Side-chain replacements in a minibinder against a ZapA family protein

The binder covers a helical patch and a neighbouring loop on its target, a cell division ZapA family protein from Eubacteriales. This surface mixes hydrophobic side chains with lysines and aspartates.

Target sequence: MINDIIEIKLNGKTYRARLDMGAIAAAQFDVQKVKENMTVVEMFDSIKKENYKVINSLIIESIKRCHPQLTTEDILEDMKLKEKSVIMGQVAELIKASLPIDEDKKKEME

Starting binder, 90 residues in three helices: SPEVEAEEERLLEKMVAILVKIEALINRLRAIPDPNSPEARAIRAQIRALRKEFQKYRDQVLELKRRNGIPINEDLIQIDIMAKYLAQFQ

Backbone model:
Amino acid sequence: MINDIIEIKLNGKTYRARLDMGAIAAAQFDVQKVKENMTVVEMFDSIKKENYKVINSLIIESIKRCHPQLTTEDILEDMKLKEKSVIMGQVAELIKASLPIDEDKKKEME
Amino acid sequence: SPEVEAEEERLLEKMVAILVKIEALINRLRAIPDPNSPEARAIRAQIRALRKEFQKYRDQVLELKRRNGIPINEDLIQIDIMAKYLAQFQ
Repeated sequence: MINDIIEIKLNGKTYRARLDMGAIAAAQFDVQKVKENMTVVEMFDSIKKENYKVINSLIIESIKRCHPQLTTEDILEDMKLKEKSVIMGQVAELIKASLPIDEDKKKEME
Repeated sequence: SPEVEAEEERLLEKMVAILVKIEALINRLRAIPDPNSPEARAIRAQIRALRKEFQKYRDQVLELKRRNGIPINEDLIQIDIMAKYLAQFQ
């Protein structure tokens, strides 16, 4: 994937985030602490069932790809319950940017 | 309705197959030394055509849902595409 960084706004703060295989692997590791043997495909399938452990892990690990100094706790402070529908849309935007169909990021394949 | 669900699945599979083709073309493009060569330009044109075809199937999924009174959640469609796409590389 070539340029898959997007901006995510959480609780009024703007973060840069990137959903790459590193973020996916780190999120999988975190999720497996509470659900043994969960595969990456199962993780993404569970998002539509509002599995917030998966949703939050994907967002947090995507942000850490761009902000390696931030901790999980730092980012969780900005993940407010009142914004849960926005958080779901942000996972969708991370996915859209990571797929090879984003013309804004793919039109001049360098 | 089983018929609508089967048609949606077929369309999503078409979209995922297109993503796989685009990724392969991107990898070929990276291997070309001259990005302005006729070969590189032809590959970029193929990628553009495939992206339009992807959008065509996406529009068909949306129209299928609209015709059948199914609520549209574009975020969930995108998530389902990602799950199916990642399954291709297992």

At the outset, binder helix 3 lies across the target's helical patch, around Phe44, Lys48 and Ile95, while helices 1 and 2 meet the target loop at Leu99, Pro100 and Ile101. Each step makes one or more replacements in the template, meaning the best design so far, and is judged against it. All structures and outcomes here are computed predictions, untested by experiment.

1. What's the binding verdict on p.Glu23Lys? Indifferent: no real change is predicted, and the template stays. On binder helix 1, glutamate and lysine both only graze target Pro100, which may be why reversing the charge matters so little.

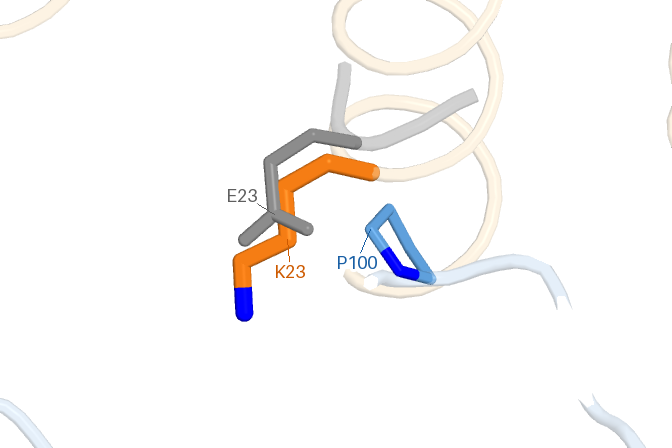
The p.Glu23Lys site beside target Pro100, with the old side chain gray, the new one orange and target residues blue. Only one of the repeated predictions is pictured each time, with dashes for its possible hydrogen bonds; the description keeps to bonds found in a majority of the models.

2. Is binding lost with p.Met82Ile? Yes, predicted binding declines sharply, so methionine stays. From helix 3, Met82 rests against target Phe44 and Ile95, whereas the variant cannot be placed reliably on the target. Isoleucine is also hydrophobic, but it is shorter and branches near the backbone, so it probably lacks the reach and flexibility this site needs.

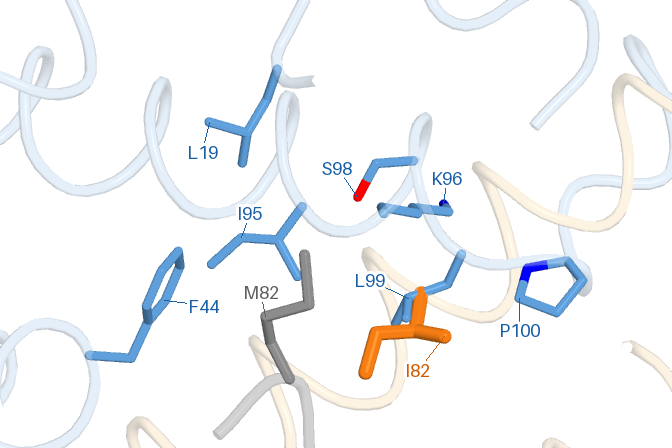
The p.Met82Ile variant laid onto the template's pose, with target residues including Phe44, Ile95 and Leu99.

3. How do p.Ile26Val, p.Arg30Leu and p.Tyr85Met look for binding? Very poor; modelled binding deteriorates greatly, and none is kept. In the template, Tyr85 lies against target Leu99 and Pro100, Ile26 brushes target Ile2 and Pro100, and Arg30 brushes target Met1 and Ile2. The variant has no dependable placement. Losing an aromatic ring against the loop is a plausible cause, but the three effects cannot be separated.

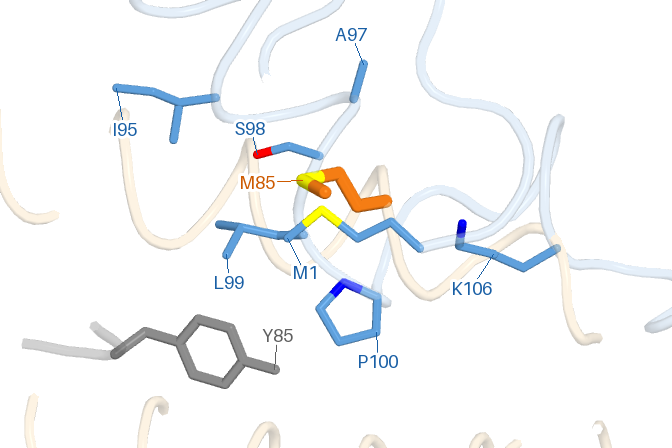
The p.Tyr85Met site laid onto the template's pose, with target residues including Leu99 and Pro100.

4. May I ask whether p.Leu19Thr, p.Glu23Asp and p.Ile79Asn are bad news for binding? Yes, very bad news in the prediction, and the template stands. Binder Leu19 contacts target Leu99, Pro100 and Ile101, binder Ile79 contacts target Ile47 and Ile95, and binder Glu23 is peripheral. After the replacements, the binding arrangement is uncertain. Making two hydrophobic contacts polar probably hurts, though no single replacement can be blamed.

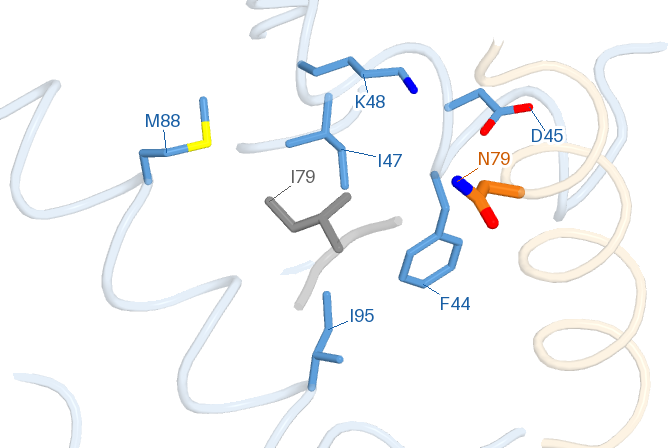
The p.Ile79Asn site laid onto the template's pose, with target residues including Ile47 and Ile95.

5. Do p.Leu19Phe, p.Ile22Leu and p.Arg30Tyr raise binding? They don't; they lower predicted binding steeply and are dropped. Binder Leu19 and Ile22 both sit against target Pro100, while binder Arg30 hardly reaches the target. No trustworthy complex emerges for the variant. Positions 19 and 22 remain hydrophobic, so shape may matter there, although the new tyrosine could also be responsible.

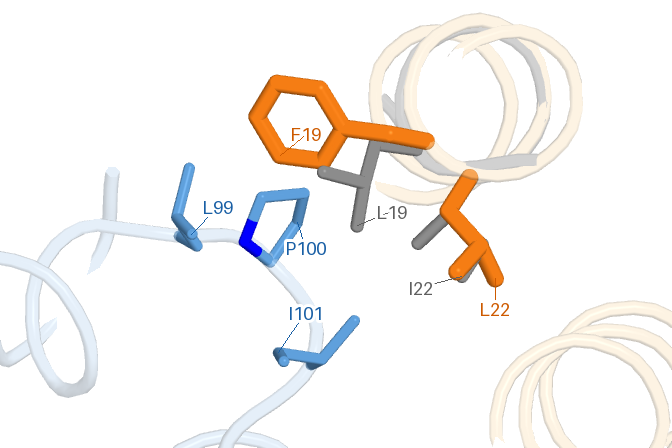
The p.Leu19Phe and p.Ile22Leu sites laid onto the template's pose, with target Leu99, Pro100 and Ile101.

6. What's the binding verdict on p.Ile22Phe, p.Leu76Ile and p.Ile79Glu? Unfavorable: weaker binding is predicted, and the template stays. Binder Ile22 meets target Pro100, Leu76 meets target Lys48, and Ile79 meets target Ile47 and Ile95. The variant's placement is too uncertain to assign new contacts. Burying a carboxylate between isoleucines is likely to be costly, but the other two replacements may contribute.

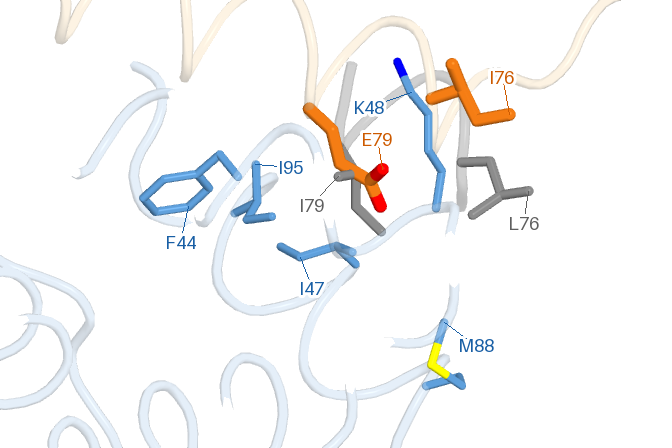
The p.Ile79Glu and p.Leu76Ile sites with target Phe44, Ile47, Lys48, Met88 and Ile95.

7. Is binding lost with p.Ala83Thr? No, the prediction is a gain, and Thr83 joins the template. On helix 3, alanine only skims target Val41, Phe44 and Asp45, whereas threonine makes firm contact with Asp45. The somewhat larger side chain probably fills spare room, and its hydroxyl may suit this partly polar spot.

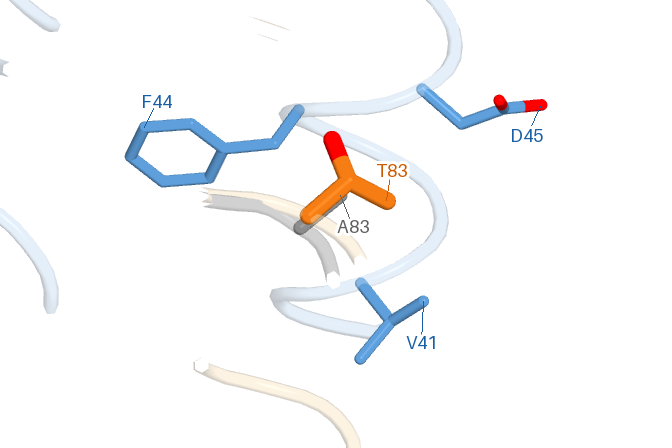
The p.Ala83Thr site with target Val41, Phe44 and Asp45.

8. How does p.Gln78Leu look for binding? Promising: computed binding improves, and Leu78 is carried forward. Glutamine on helix 3 lies against target Ile95 and Lys96, and leucine against target Ala92 and Lys96. Leucine may better match the alanine methyl group and the hydrocarbon stem of the lysine, and it is also a good helix former.

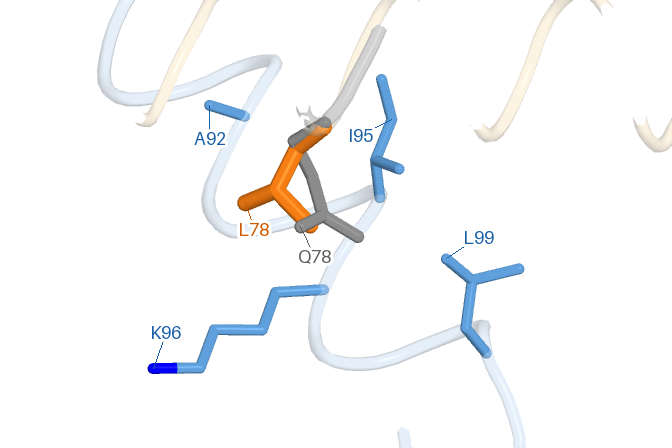
The p.Gln78Leu site with target Ala92, Ile95, Lys96 and Leu99.

9. Is p.Asp75Ala bad news for binding? Yes, predicted binding is far weaker, so aspartate stays. Asp75 on helix 3 touches target Ala92, and the alanine variant has no reliable bound position. That contact hardly explains so large a loss; the aspartate may also support the binder's local structure.

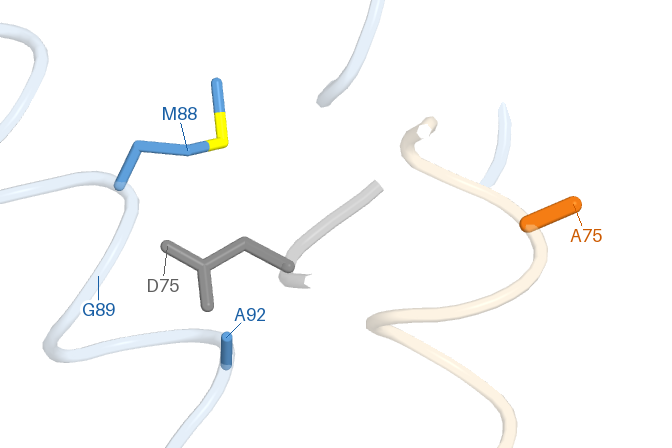
The p.Asp75Ala variant laid onto the template's pose, with target Met88, Gly89 and Ala92.

10. Does p.Phe54Asp raise binding? It doesn't; it lowers modelled binding and is discarded. Phe54 on helix 2 leans on target Ile101, while aspartate makes no lasting contact. Binder Leu19 also loses target Leu99, and binder Arg51 loses its hydrogen bond to the backbone of target Pro100. The ring therefore seems to help seat the target loop against neighbouring binder residues.

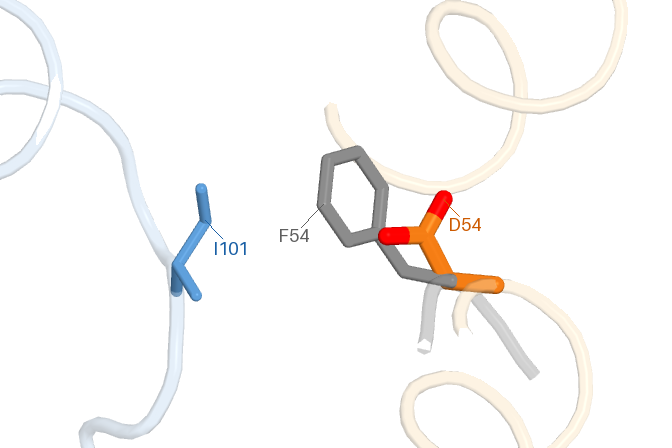
The p.Phe54Asp site with target Ile101.

11. What's the binding verdict on p.Arg30Glu, p.Gln55His and p.Ile81Leu? Favorable: stronger binding is predicted, and all three enter the template. Binder position 30 has no consistent target contact before or after. His55 brushes target Asp102, where glutamine has no regular partner, and position 81 grazes target Leu99 with either side chain. These faint contacts do not explain the gain, and no one replacement can take the credit.

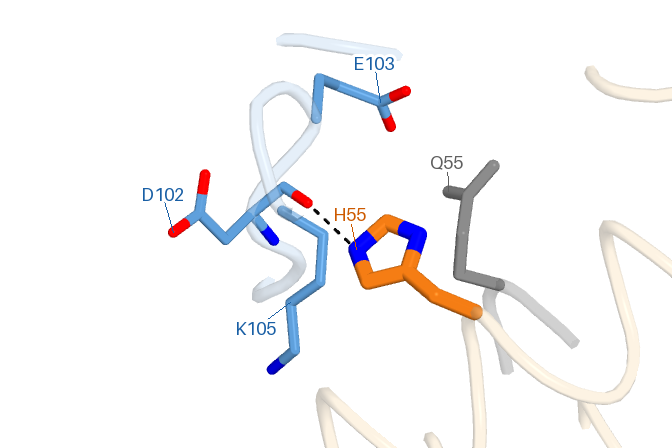
The p.Gln55His site with target Asp102, Glu103 and Lys105.

12. Is binding lost with p.Phe54Tyr? No, it's predicted to be preserved, and the template keeps phenylalanine. Both rings rest on target Ile101. Alongside the loss with aspartate, this suggests that the ring's nonpolar face is what counts and that the hydroxyl adds little.

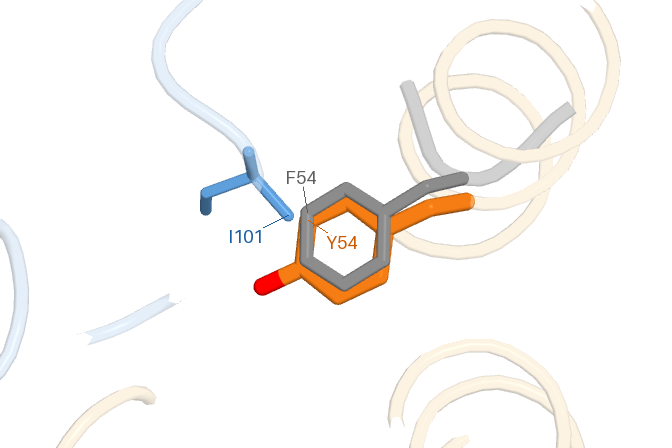
The p.Phe54Tyr site with target Ile101.

13. How do p.Leu19Arg, p.Leu86Gly and p.Gln90Leu look for binding? Very poor; computed binding falls sharply, and all are rejected. In the template, Leu19 contacts target Pro100, Leu86 contacts target Phe44, and the terminal Gln90 contacts target Val41. The variant finds no convincing seat. Arginine brings charge to a nonpolar contact, and glycine removes a side chain and tends to loosen helices, but each replacement's share is unknown.

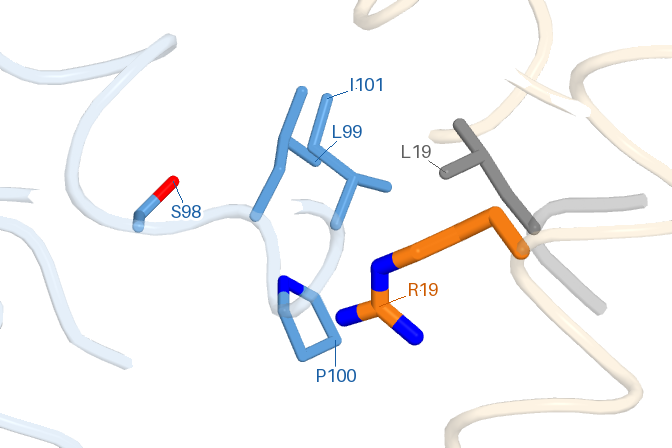
The p.Leu19Arg site with target Ser98, Leu99, Pro100 and Ile101.

14. May I ask whether p.Gln46Glu is bad news for binding? No, it's neither good nor bad in the prediction, and the template is unchanged. Neither side chain at this helix 2 position keeps contact with the target, so the added charge presumably has little to act on.

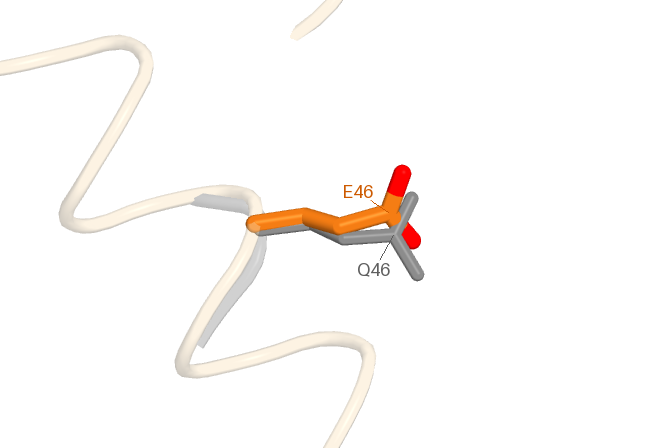
The p.Gln46Glu site, with no target residue close enough to be drawn.

15. Does p.Asp75Glu raise binding? It doesn't; it greatly lowers predicted binding, and aspartate stays. The template's contact with target Ala92 gives way to an uncertain placement of the whole binder. Glutamate keeps the charge but adds a methylene group, so charge alone appears insufficient, and the carboxylate's exact position may matter.

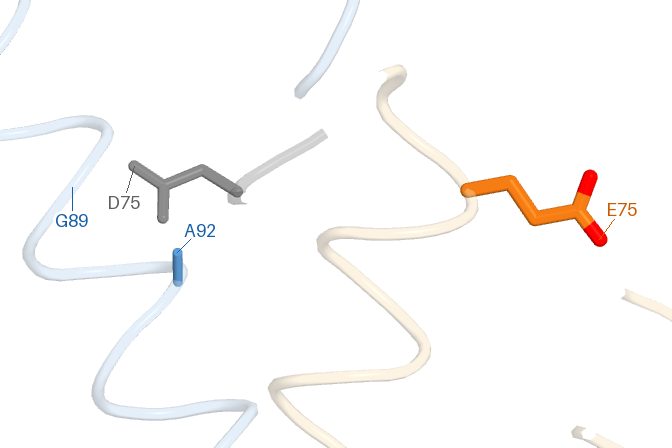
The p.Asp75Glu variant laid onto the template's pose, with target Gly89 and Ala92.

16. What's the binding verdict on p.Asp75Pro? Strongly unfavorable: much weaker binding is expected, and the template stands. Proline loses the contact with target Ala92, and the binder shifts. Its Leu81 now presses on target Leu99, but its Ile26 leaves target Pro100 and its Leu76 leaves target Lys48. Proline may distort helix 3, although the losses with alanine and glutamate suggest that removing aspartate is itself costly.

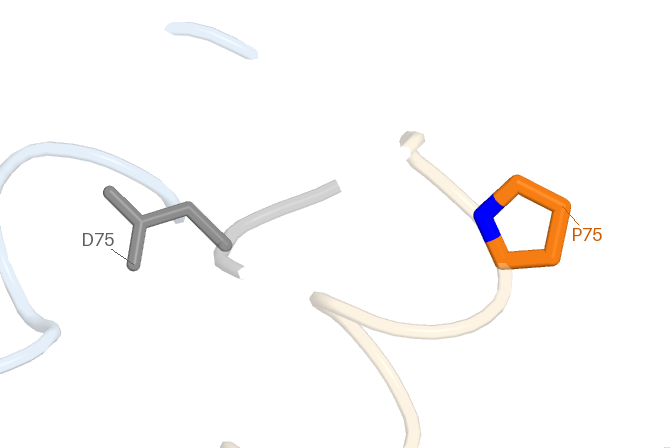
The p.Asp75Pro site, with the old binder laid onto the new pose and no target residue close enough to be drawn.

17. Is binding lost with p.Ile79Val? No, modelled binding is preserved, and the template retains isoleucine. Both side chains contact target Ile47. Valine is one carbon smaller but similarly branched and hydrophobic, which seems to be enough here.

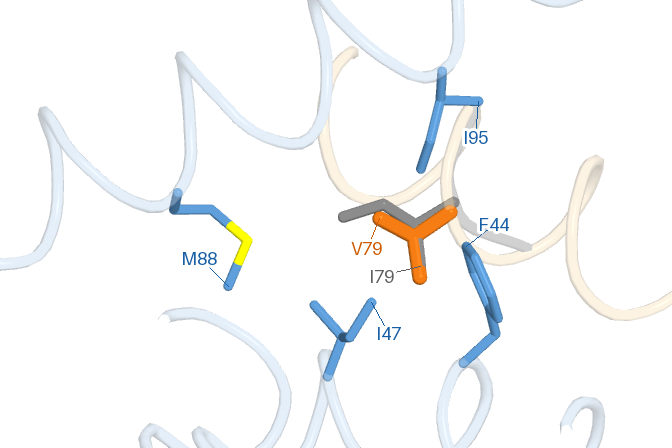
The p.Ile79Val site with target Phe44, Ile47, Met88 and Ile95.

18. How does p.Arg51Gln look for binding? Unremarkable, with predicted binding about the same, so arginine stays. Glutamine on helix 2 keeps the hydrogen bond to the backbone of target Pro100, adds one to that of Asp102, and touches target Ile101. Binder Arg48 gains contact with target Glu103 and binder His55 hydrogen-bonds to target Asp102, but binder Leu19 loses target Pro100. The gains and the loss may offset each other.

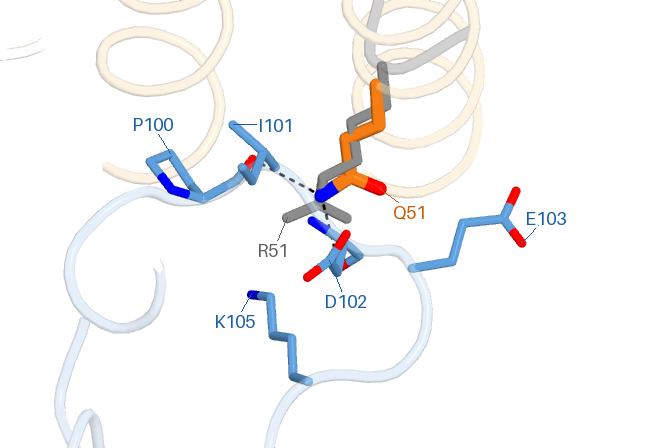
The p.Arg51Gln site with target Pro100, Ile101, Asp102, Glu103 and Lys105.

The best design overall is the template from step 11, carrying p.Arg30Glu, p.Gln55His, p.Gln78Leu, p.Ile81Leu and p.Ala83Thr. It is predicted to bind far better than the starting design, and its interface is modelled with confidence.

Final sequence: SPEVEAEEERLLEKMVAILVKIEALINRLEAIPDPNSPEARAIRAQIRALRKEFHKYRDQVLELKRRNGIPINEDLILIDLMTKYLAQFQ

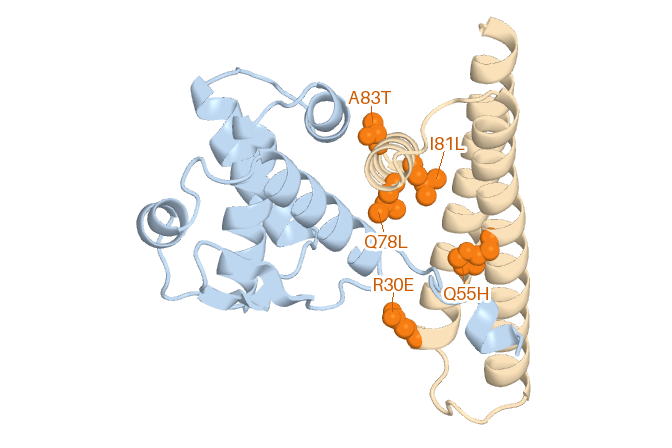
The whole final complex, with the target pale blue, the binder pale orange and side chains that differ from the start as orange spheres.

What does this target want from a binder? On the helical patch, the predictions favor a closely fitted, mostly hydrophobic helix 3. That means flexible Met82 against target Phe44, Ile95 and Leu99, Thr83 against target Phe44 and Asp45, Leu78 against target Lys96, and isoleucine or valine at 79 against target Ile47. They also favor aspartate specifically at 75, beside target Ala92. Binder Leu76 and the Asp80 salt bridge engage target Lys48, and binder Leu86 and Gln90 cover target Phe44 and Val41, though none of these four is tested alone.

At the target loop, the predictions favor an aromatic ring at binder position 54 against target Ile101, and arginine or glutamine at 51 to hydrogen-bond to the backbone of target Pro100. In the best design, hydrophobic Leu19, Ile22 and Ile26 gather around that proline, Tyr85 covers target Leu99, and Glu23 hydrogen-bonds to the backbone of target Met1, although the separate worth of these contacts is unknown.

The replacements to avoid, by prediction, are isoleucine at binder position 82, aspartate at 54, and alanine, glutamate or proline at 75. Combined replacements also argue, less firmly, against polar or charged side chains at 19 and 79, reshaping the binder residues around target Pro100, and giving up the large side chains at 85 and 86.